# Reading a minibinder's interface, one mutant at a time

The starting design was a 69-residue minibinder with three helices, modelled against a bacterial winged helix-turn-helix transcriptional regulator. Every structure and binding outcome here came from computation, and none was measured.

Target sequence: MRPNDVFQALAHPARRAILVLLRNGEMPAGRLAEPFKVSFAAISQHLKILKESDLVSERREGRQRIYRLQPKPLREVASWIDEFETFFNARLDALADHLDRKHGRVR

Starting binder: MNFAEAKAMIARVEALAARLAASMNSQDEEGKKKDQEYSTGITAVLESPFFDVMELVPGILDEIARRNQ

The predicted pose of the binder on its target:
């Protein structure tokens, strides 16, 4: 499993926005491009990256390409986030302890 | 982690960042080093897409689950 590959696909704000648009159902590529102030070619490249990460699937309907969100890689990232949570909270606890000591709090 | 838990973690990081910024006044070298290390780490997390992804993923999965029900 490669959660880092999926995380990298999600790192770009345009790709996150595309997934938000798809959360409610599939959409043709042209409709996905409408909210963005960039070329259709740029949106097509983002869709290619999302498809390569399995975050979306593509089917052809006549002359249109229809995109659908695939939840499996998102579940894998969610599982990775759960594993990371304990480590991250320990770092936050250490920071809180550091700050508490500076203000004269003991224990 | 669900959406509410992700938001709580983000809020905690923001609160600790504010506390750190308000109290970067250590006098000894060890305290100054710790202040800077925490400041660098907090800044890196806040400037990365990490929280955006951490908030997004549970939100989308919750919406998918709601619609399939």
């Amino acid at each position: 499993m490669r959660p880092n590959d999926v995380f990298q696909a999600l790192a770009h704000p345009a790709r996150r926005a595309i997934l938000v648009l798809l959360r409610n159902g599939e959409m043709p590529a042209g409709r996905l491009a409408e909210p963005f102030k960039v070329s259709f070619a740029a949106i097509s490249q983002h869709l290619k990256i999302l498809k390569e990460s399995d975050l979306v699937s593509e089917r052809r309907e006549g002359r249109q390409r229809i995109y659908r969100l695939q939840p499996k890689p998102l579940r894998e990232v969610a599982s990775w986030i759960d594993e990371f949570e304990t480590f991250f909270n320990a770092r936050l606890d250490a920071l809180a302890d550091h700050l508490d000591r500076k203000h004269g709090r003991v224990r | 982690m669900n959406f509410a838990e992700a938001k709580a973690m983000i809020a905690r990081v923001e609160a600790l960042a504010a506390r750190l910024a308000a109290s970067m006044n250590s006098q000894d070298e060890e305290g100054k080093k710790k202040d800077q290390e925490y400041s660098t780490g907090i800044t890196a997390v806040l400037e990365s897409p990490f929280f955006d992804v951490m908030e997004l993923v549970p939100g989308i999965l919750d919406e998918i689950a709601r619609r399939n029900q």

The binder's helix 1 laid M9, V13, L16 and L20 along a hydrophobic stripe of target F88, L92, L95 and L99, with salt bridges alongside. Helix 2 brought D35 and Y38 to target H98. Helix 3 covered a second surface, setting F50, V53, M54, V57, I60 and L61 against target residues including F7, L74 and I81. Each mutant was made from and compared with the best design so far, called the template.

## Mutant 1: K33->R

With K33->R in place, predicted binding was about the same as for the template. Neither lysine nor arginine made a lasting target contact from this helix 2 position, and the swap preserved the charge. The template kept K33.

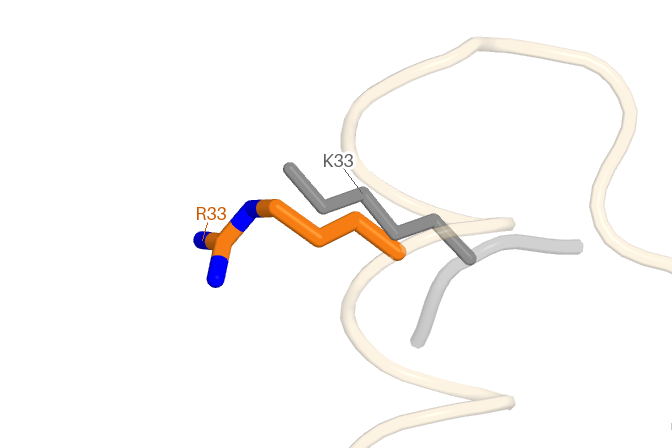
K33->R, with the old side chain gray and the new one orange; target residues, blue in close-ups, are too distant to appear here. Each close-up shows one of several predicted models, with close polar atoms joined by dashes; only those that persist from model to model count as bonds in the text.

## Mutant 2: R12->M

Put simply, R12->M was predicted to make the binder stick far less tightly. On helix 1, arginine had rested against target L92 and formed a salt bridge with target D93. Methionine cannot supply that charge pairing, a plausible cause, though the mutant could not be placed reliably on the target.

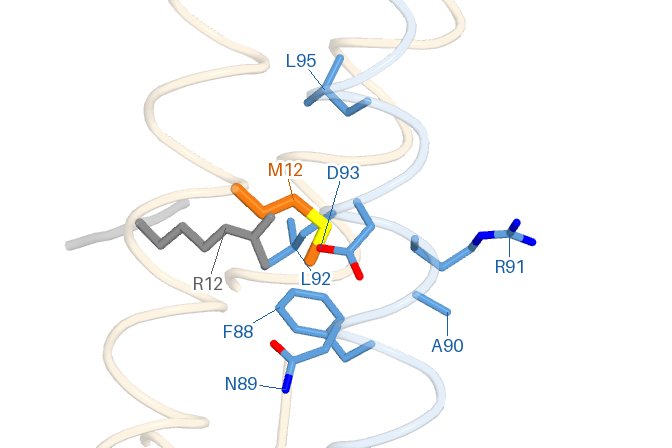
R12->M laid onto the template's pose, near target N89, L92 and D93.

## Mutant 3: L61->W

The computed affinity of L61->W came out far behind the template's. Leucine on helix 3 had touched target L74 and R75, whereas tryptophan met target P71 and R75. Binder V57 and I64 gained contacts with target V77 and L69, respectively, but the large ring probably fitted this spot less well than leucine.

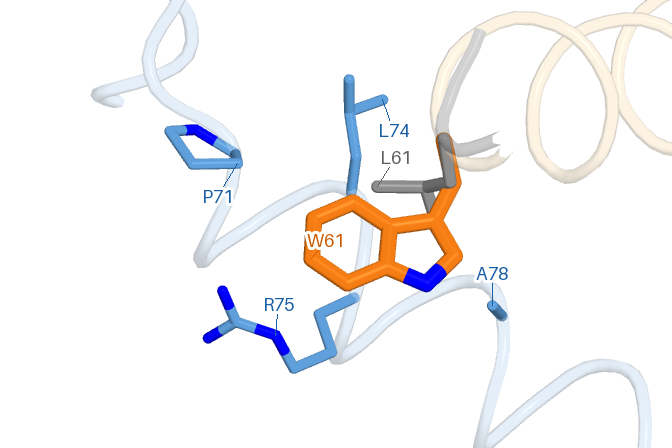
L61->W beside target P71, L74, R75 and A78.

## Mutant 4: M9->Q

With M9->Q in place, modelled binding was weaker. Methionine on helix 1 had lain against target E85 and F88, while glutamine hydrogen-bonded to target N89 instead. Binder F51 also lost touch with target F88, so the new polar bond apparently did not repay the loss of hydrophobic cover on that ring.

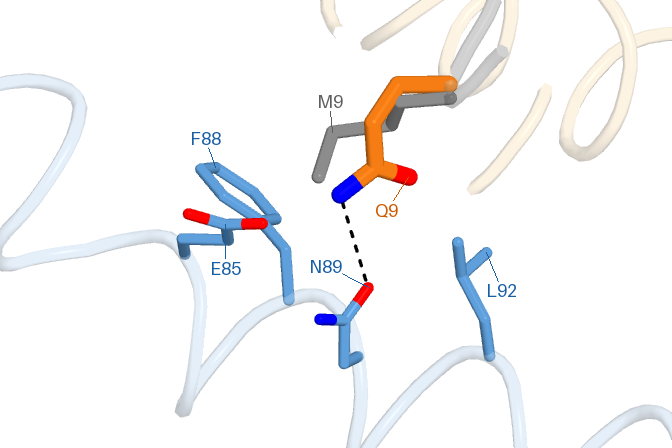
M9->Q with target E85, F88, N89 and L92.

## Mutant 5: M54->E

M54->E was predicted to loosen the binder's hold greatly. Methionine on helix 3 had leaned on target I81, and the mutant yielded no trustworthy bound structure. A charge beside that hydrophobic residue would probably be costly, since a carboxylate gives up its surrounding water reluctantly.

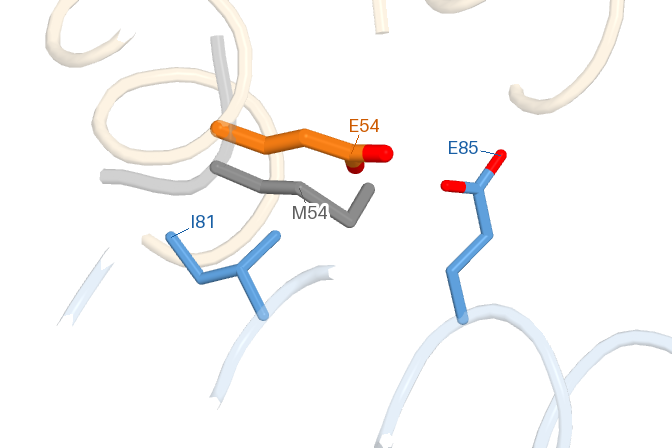
M54->E near target I81 and E85.

## Mutant 6: M9->D

Set against the template, M9->D came out behind in predicted affinity. Aspartate gave up methionine's packing against target E85 and F88 and put a negative charge near that same glutamate. Repulsion may have contributed, but neutral glutamine had also fallen short, pointing to lost packing as the shared problem.

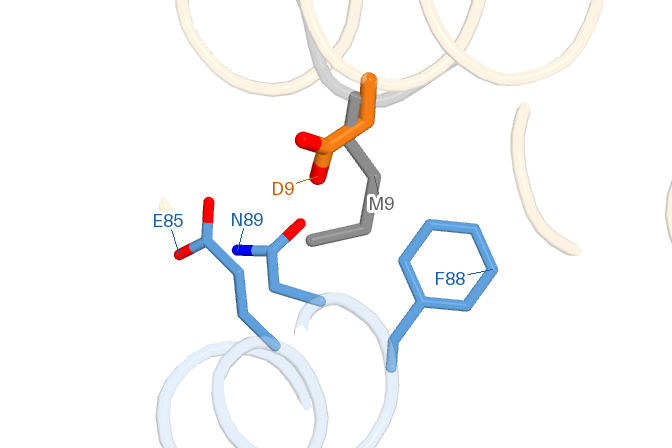
M9->D with target E85, F88 and N89.

## Mutant 7: F51->L

With F51->L in place, predicted binding was stronger, and this mutant became the template. Phenylalanine on helix 3 had pressed against target F88, which the smaller leucine only grazed. Neighbouring binder F50 also lost its contact with target W80. These losses do not explain the improvement.

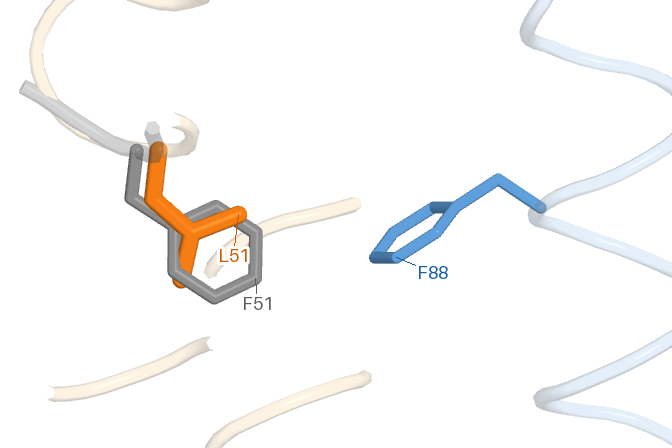
F51->L next to target F88.

## Mutant 8: S23->A

In the model, S23->A left the binder sticking much as before. Serine on helix 1 had made a backbone hydrogen bond to target K102, while alanine sat against target H103. Binder D35 traded its salt bridge with target K102 for a hydrogen bond to target H103, and binder R19 reached target G104 and V106. These shifts may have balanced out, and S23 stayed.

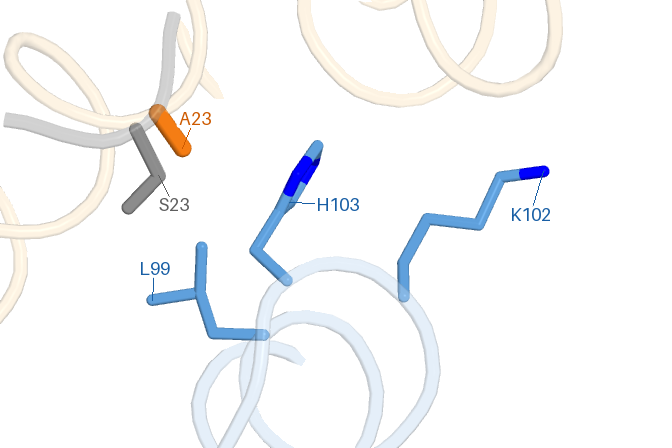
S23->A among target L99, K102 and H103.

## Mutant 9: D35->Q

The expected affinity of D35->Q fell far behind the template's. Aspartate on helix 2 had hydrogen-bonded to target H98 and paired with the charge of target K102. Glutamine is longer and neutral, so it may have suited neither partner, although there was no dependable pose to inspect.

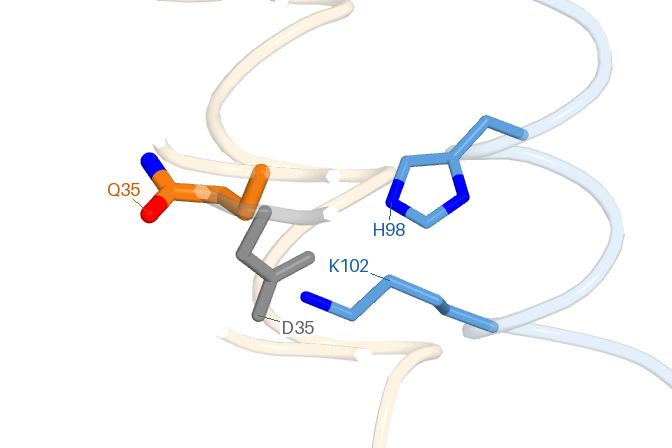
D35->Q laid onto the template's pose, with target H98 and K102.

## Mutant 10: R12->M + F50->Y

With R12->M + F50->Y in place, computed binding was far weaker. Methionine still touched target L92 but lacked the salt bridge to target D93. On helix 3, tyrosine kept phenylalanine's contacts with target F7, F84 and F88 and added target W80. R12->M had done badly alone, making it the likelier cause, while the tyrosine's own effect remained unknown.

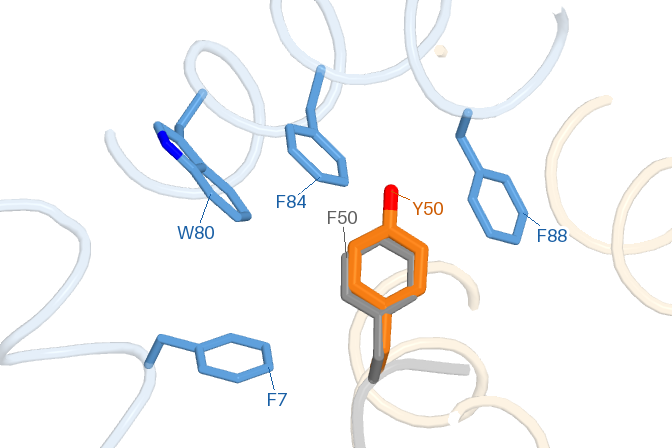
F50->Y with target F7, W80, F84 and F88.

## Mutant 11: I42->V

Put simply, I42->V left the predicted grip about the same. Both side chains merely brushed target L95 from helix 2, so trimming a carbon probably cost little. Binder S23, D28 and E30 gained contacts with target K102 without evident benefit, and the template kept I42.

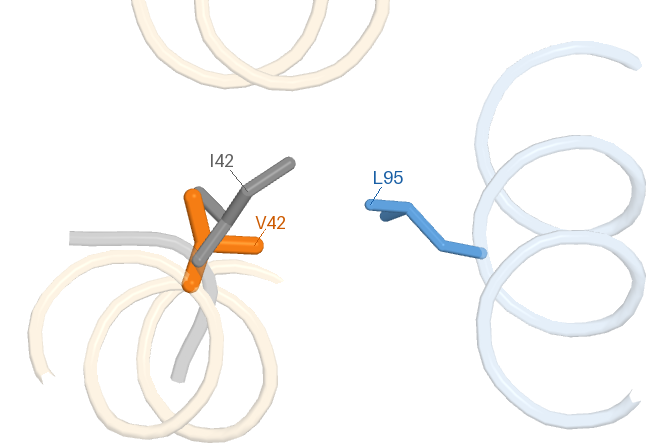
I42->V beside target L95.

## Mutant 12: R19->S + S23->D

The modelled affinity of R19->S + S23->D came out even with the template's. On helix 1, serine lost arginine's salt bridge to target D100 and most of its contact with target L99. Aspartate kept position 23's backbone bond to target K102 and added packing and a hydrogen bond with target H103. The changes may have cancelled or each mattered little, and neither was kept.

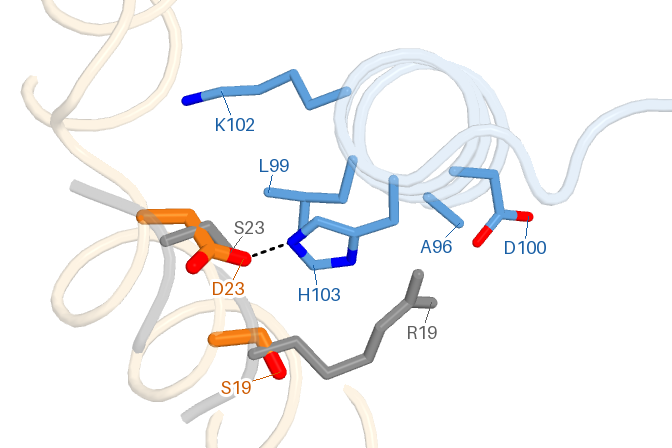
R19->S + S23->D with target L99, D100, K102 and H103.

## Mutant 13: R12->L

With R12->L in place, predicted binding was far weaker, and no convincing bound arrangement emerged. Leucine could in principle replace arginine's packing against target L92, but not its salt bridge to target D93. Together with the methionine result, this suggested that hydrophobic contact alone was not enough here.

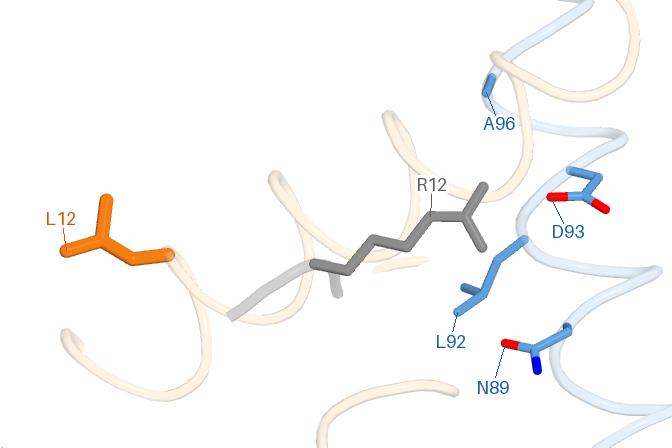
R12->L laid onto the template's pose, near target L92, D93 and A96.

## Mutant 14: I10->R + G31->D

I10->R + G31->D was predicted to make the binder stick more tightly, and both mutations entered the template. Position 10 on helix 1 had no persistent target contact before or after. On helix 2, where glycine had made none either, aspartate lay against target H98 and K102 and formed a salt bridge with target R101.

Elsewhere, binder S23 gained a hydrogen bond to target K102, and binder F50 regained target W80. An acid facing a basic patch is an appealing explanation, but neither mutation was tested alone.

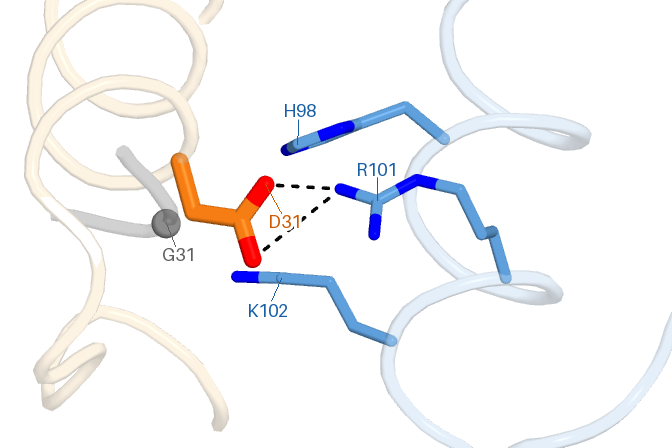
G31->D with target H98, R101 and K102.

## Mutant 15: M1->L + R19->L

In computed affinity, M1->L + R19->L finished level with the template and was not retained. At the binder's N-terminus, leucine reproduced methionine's packing against target I81 and E85 and its backbone bond to target D82. At position 19, leucine scarcely reached target L99 and lost the bridge to target D100, again suggesting that this bridge was dispensable.

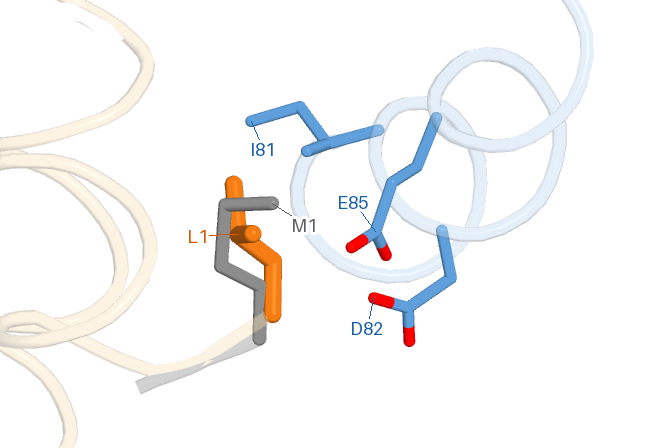
M1->L beside target I81, D82 and E85.

## Mutant 16: D35->T

With D35->T in place, modelled binding was weaker. Threonine hydrogen-bonded to target H98 and K102, but aspartate's salt bridge disappeared, as did the bond from binder S26 to target K102. Since glutamine had also lost ground, a short acidic side chain seemed best suited to this basic neighbourhood.

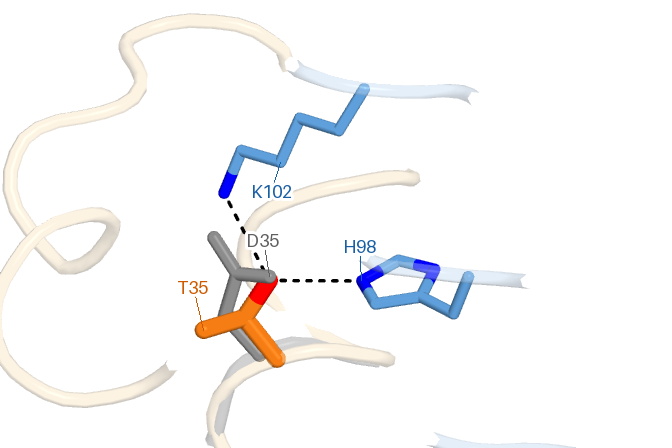
D35->T with target H98 and K102.

## Mutant 17: I64->V

I64->V was expected to leave the binder holding on about as before. Isoleucine on helix 3 had only skimmed target L69 and P71, and valine settled against the proline. This seemingly peripheral position accepted either branched side chain, and I64 stayed.

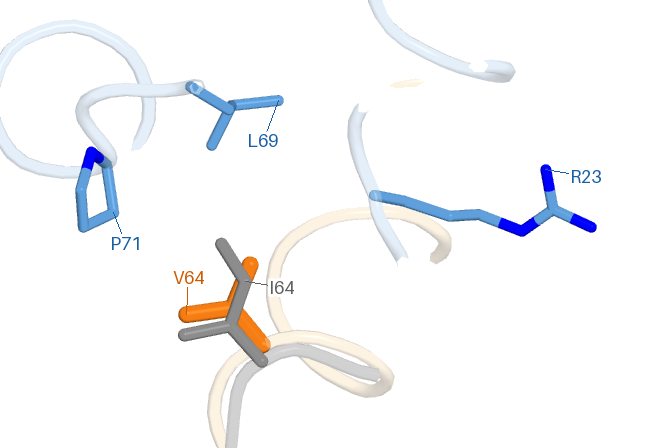
I64->V near target R23, L69 and P71.

## Mutant 18: R19->W

The predicted affinity of R19->W came out even with the template's. Tryptophan gave up the salt bridge to target D100, spread across target L99, D100 and H103, and hydrogen-bonded to the histidine. Position 19 appeared tolerant of very different side chains, and the template kept arginine.

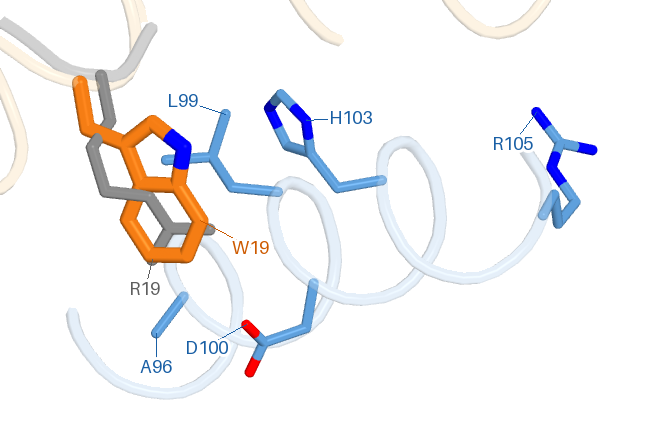
R19->W with target L99, D100, H103 and R105.

## Mutant 19: P58->F

With P58->F in place, predicted binding was stronger, and the mutation was carried forward. Proline on helix 3 had made no stable target contact, whereas phenylalanine lay against target A78 and I81. Binder F50 shifted from target F84 and F88 to target I81, which binder M1 released, and binder R67 gained a hydrogen bond to the backbone of target R23. Covering the hydrophobic patch probably helped, though removing proline's backbone constraint may also have mattered.

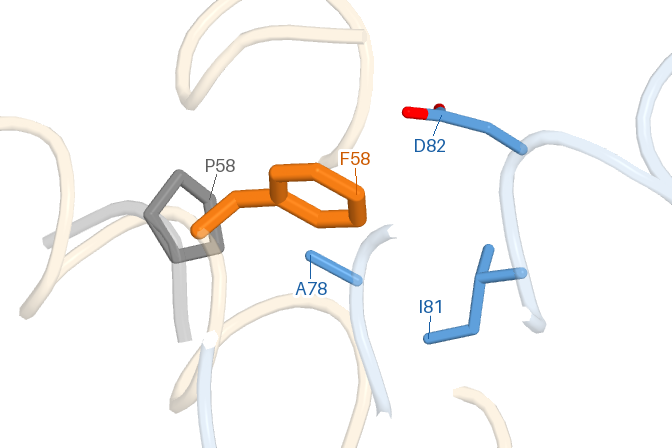
P58->F beside target A78, I81 and D82.

## What this target wants from a binder

The best design of the series combined I10->R + G31->D + F51->L + P58->F. It ranked far above the start, with a confidently predicted interface.

Final binder: MNFAEAKAMRARVEALAARLAASMNSQDEEDKKKDQEYSTGITAVLESPFLDVMELVFGILDEIARRNQ

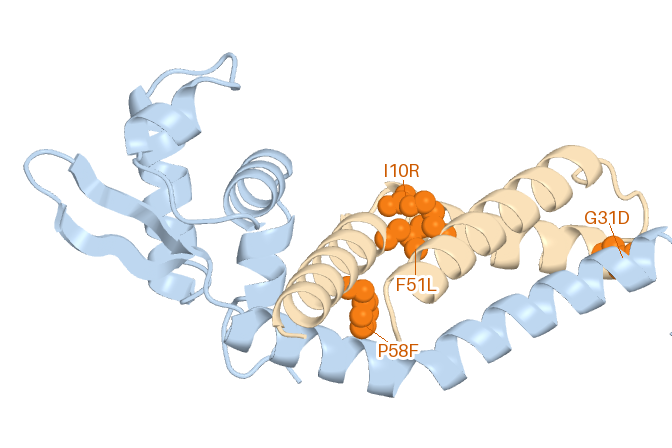
The whole final complex, with the target pale blue, the binder pale orange and the side chains that differ from the start as orange spheres.

The predictions favored hydrophobic side chains along two surfaces. On helix 1, binder M9, V13, L16 and L20 followed the target stripe from F88 to L99. On helix 3, binder M54, V57, F58, I60 and L61 covered the region around target L74, A78 and I81. Of these binder positions, only 9, 54, 58 and 61 were varied. The preferred size depended on the site: phenylalanine beat proline at 58, but leucine beat an aromatic ring at both 51 and 61.

They also favored particular charges: binder R12 opposite target D93, and binder D35 beside target H98 and K102. Binder D31 near target R101 fitted this pattern, though it was only seen together with binder R10. Salt bridges were not equally valuable, since binder R19 could be replaced with little predicted effect. Binder positions 1, 23, 33, 42 and 64 also tolerated the substitutions tried.

By these predictions, the changes to avoid in the binder were polar or acidic residues at 9, an acid at 54, a bulky ring at 61, and neutral replacements for R12 or D35.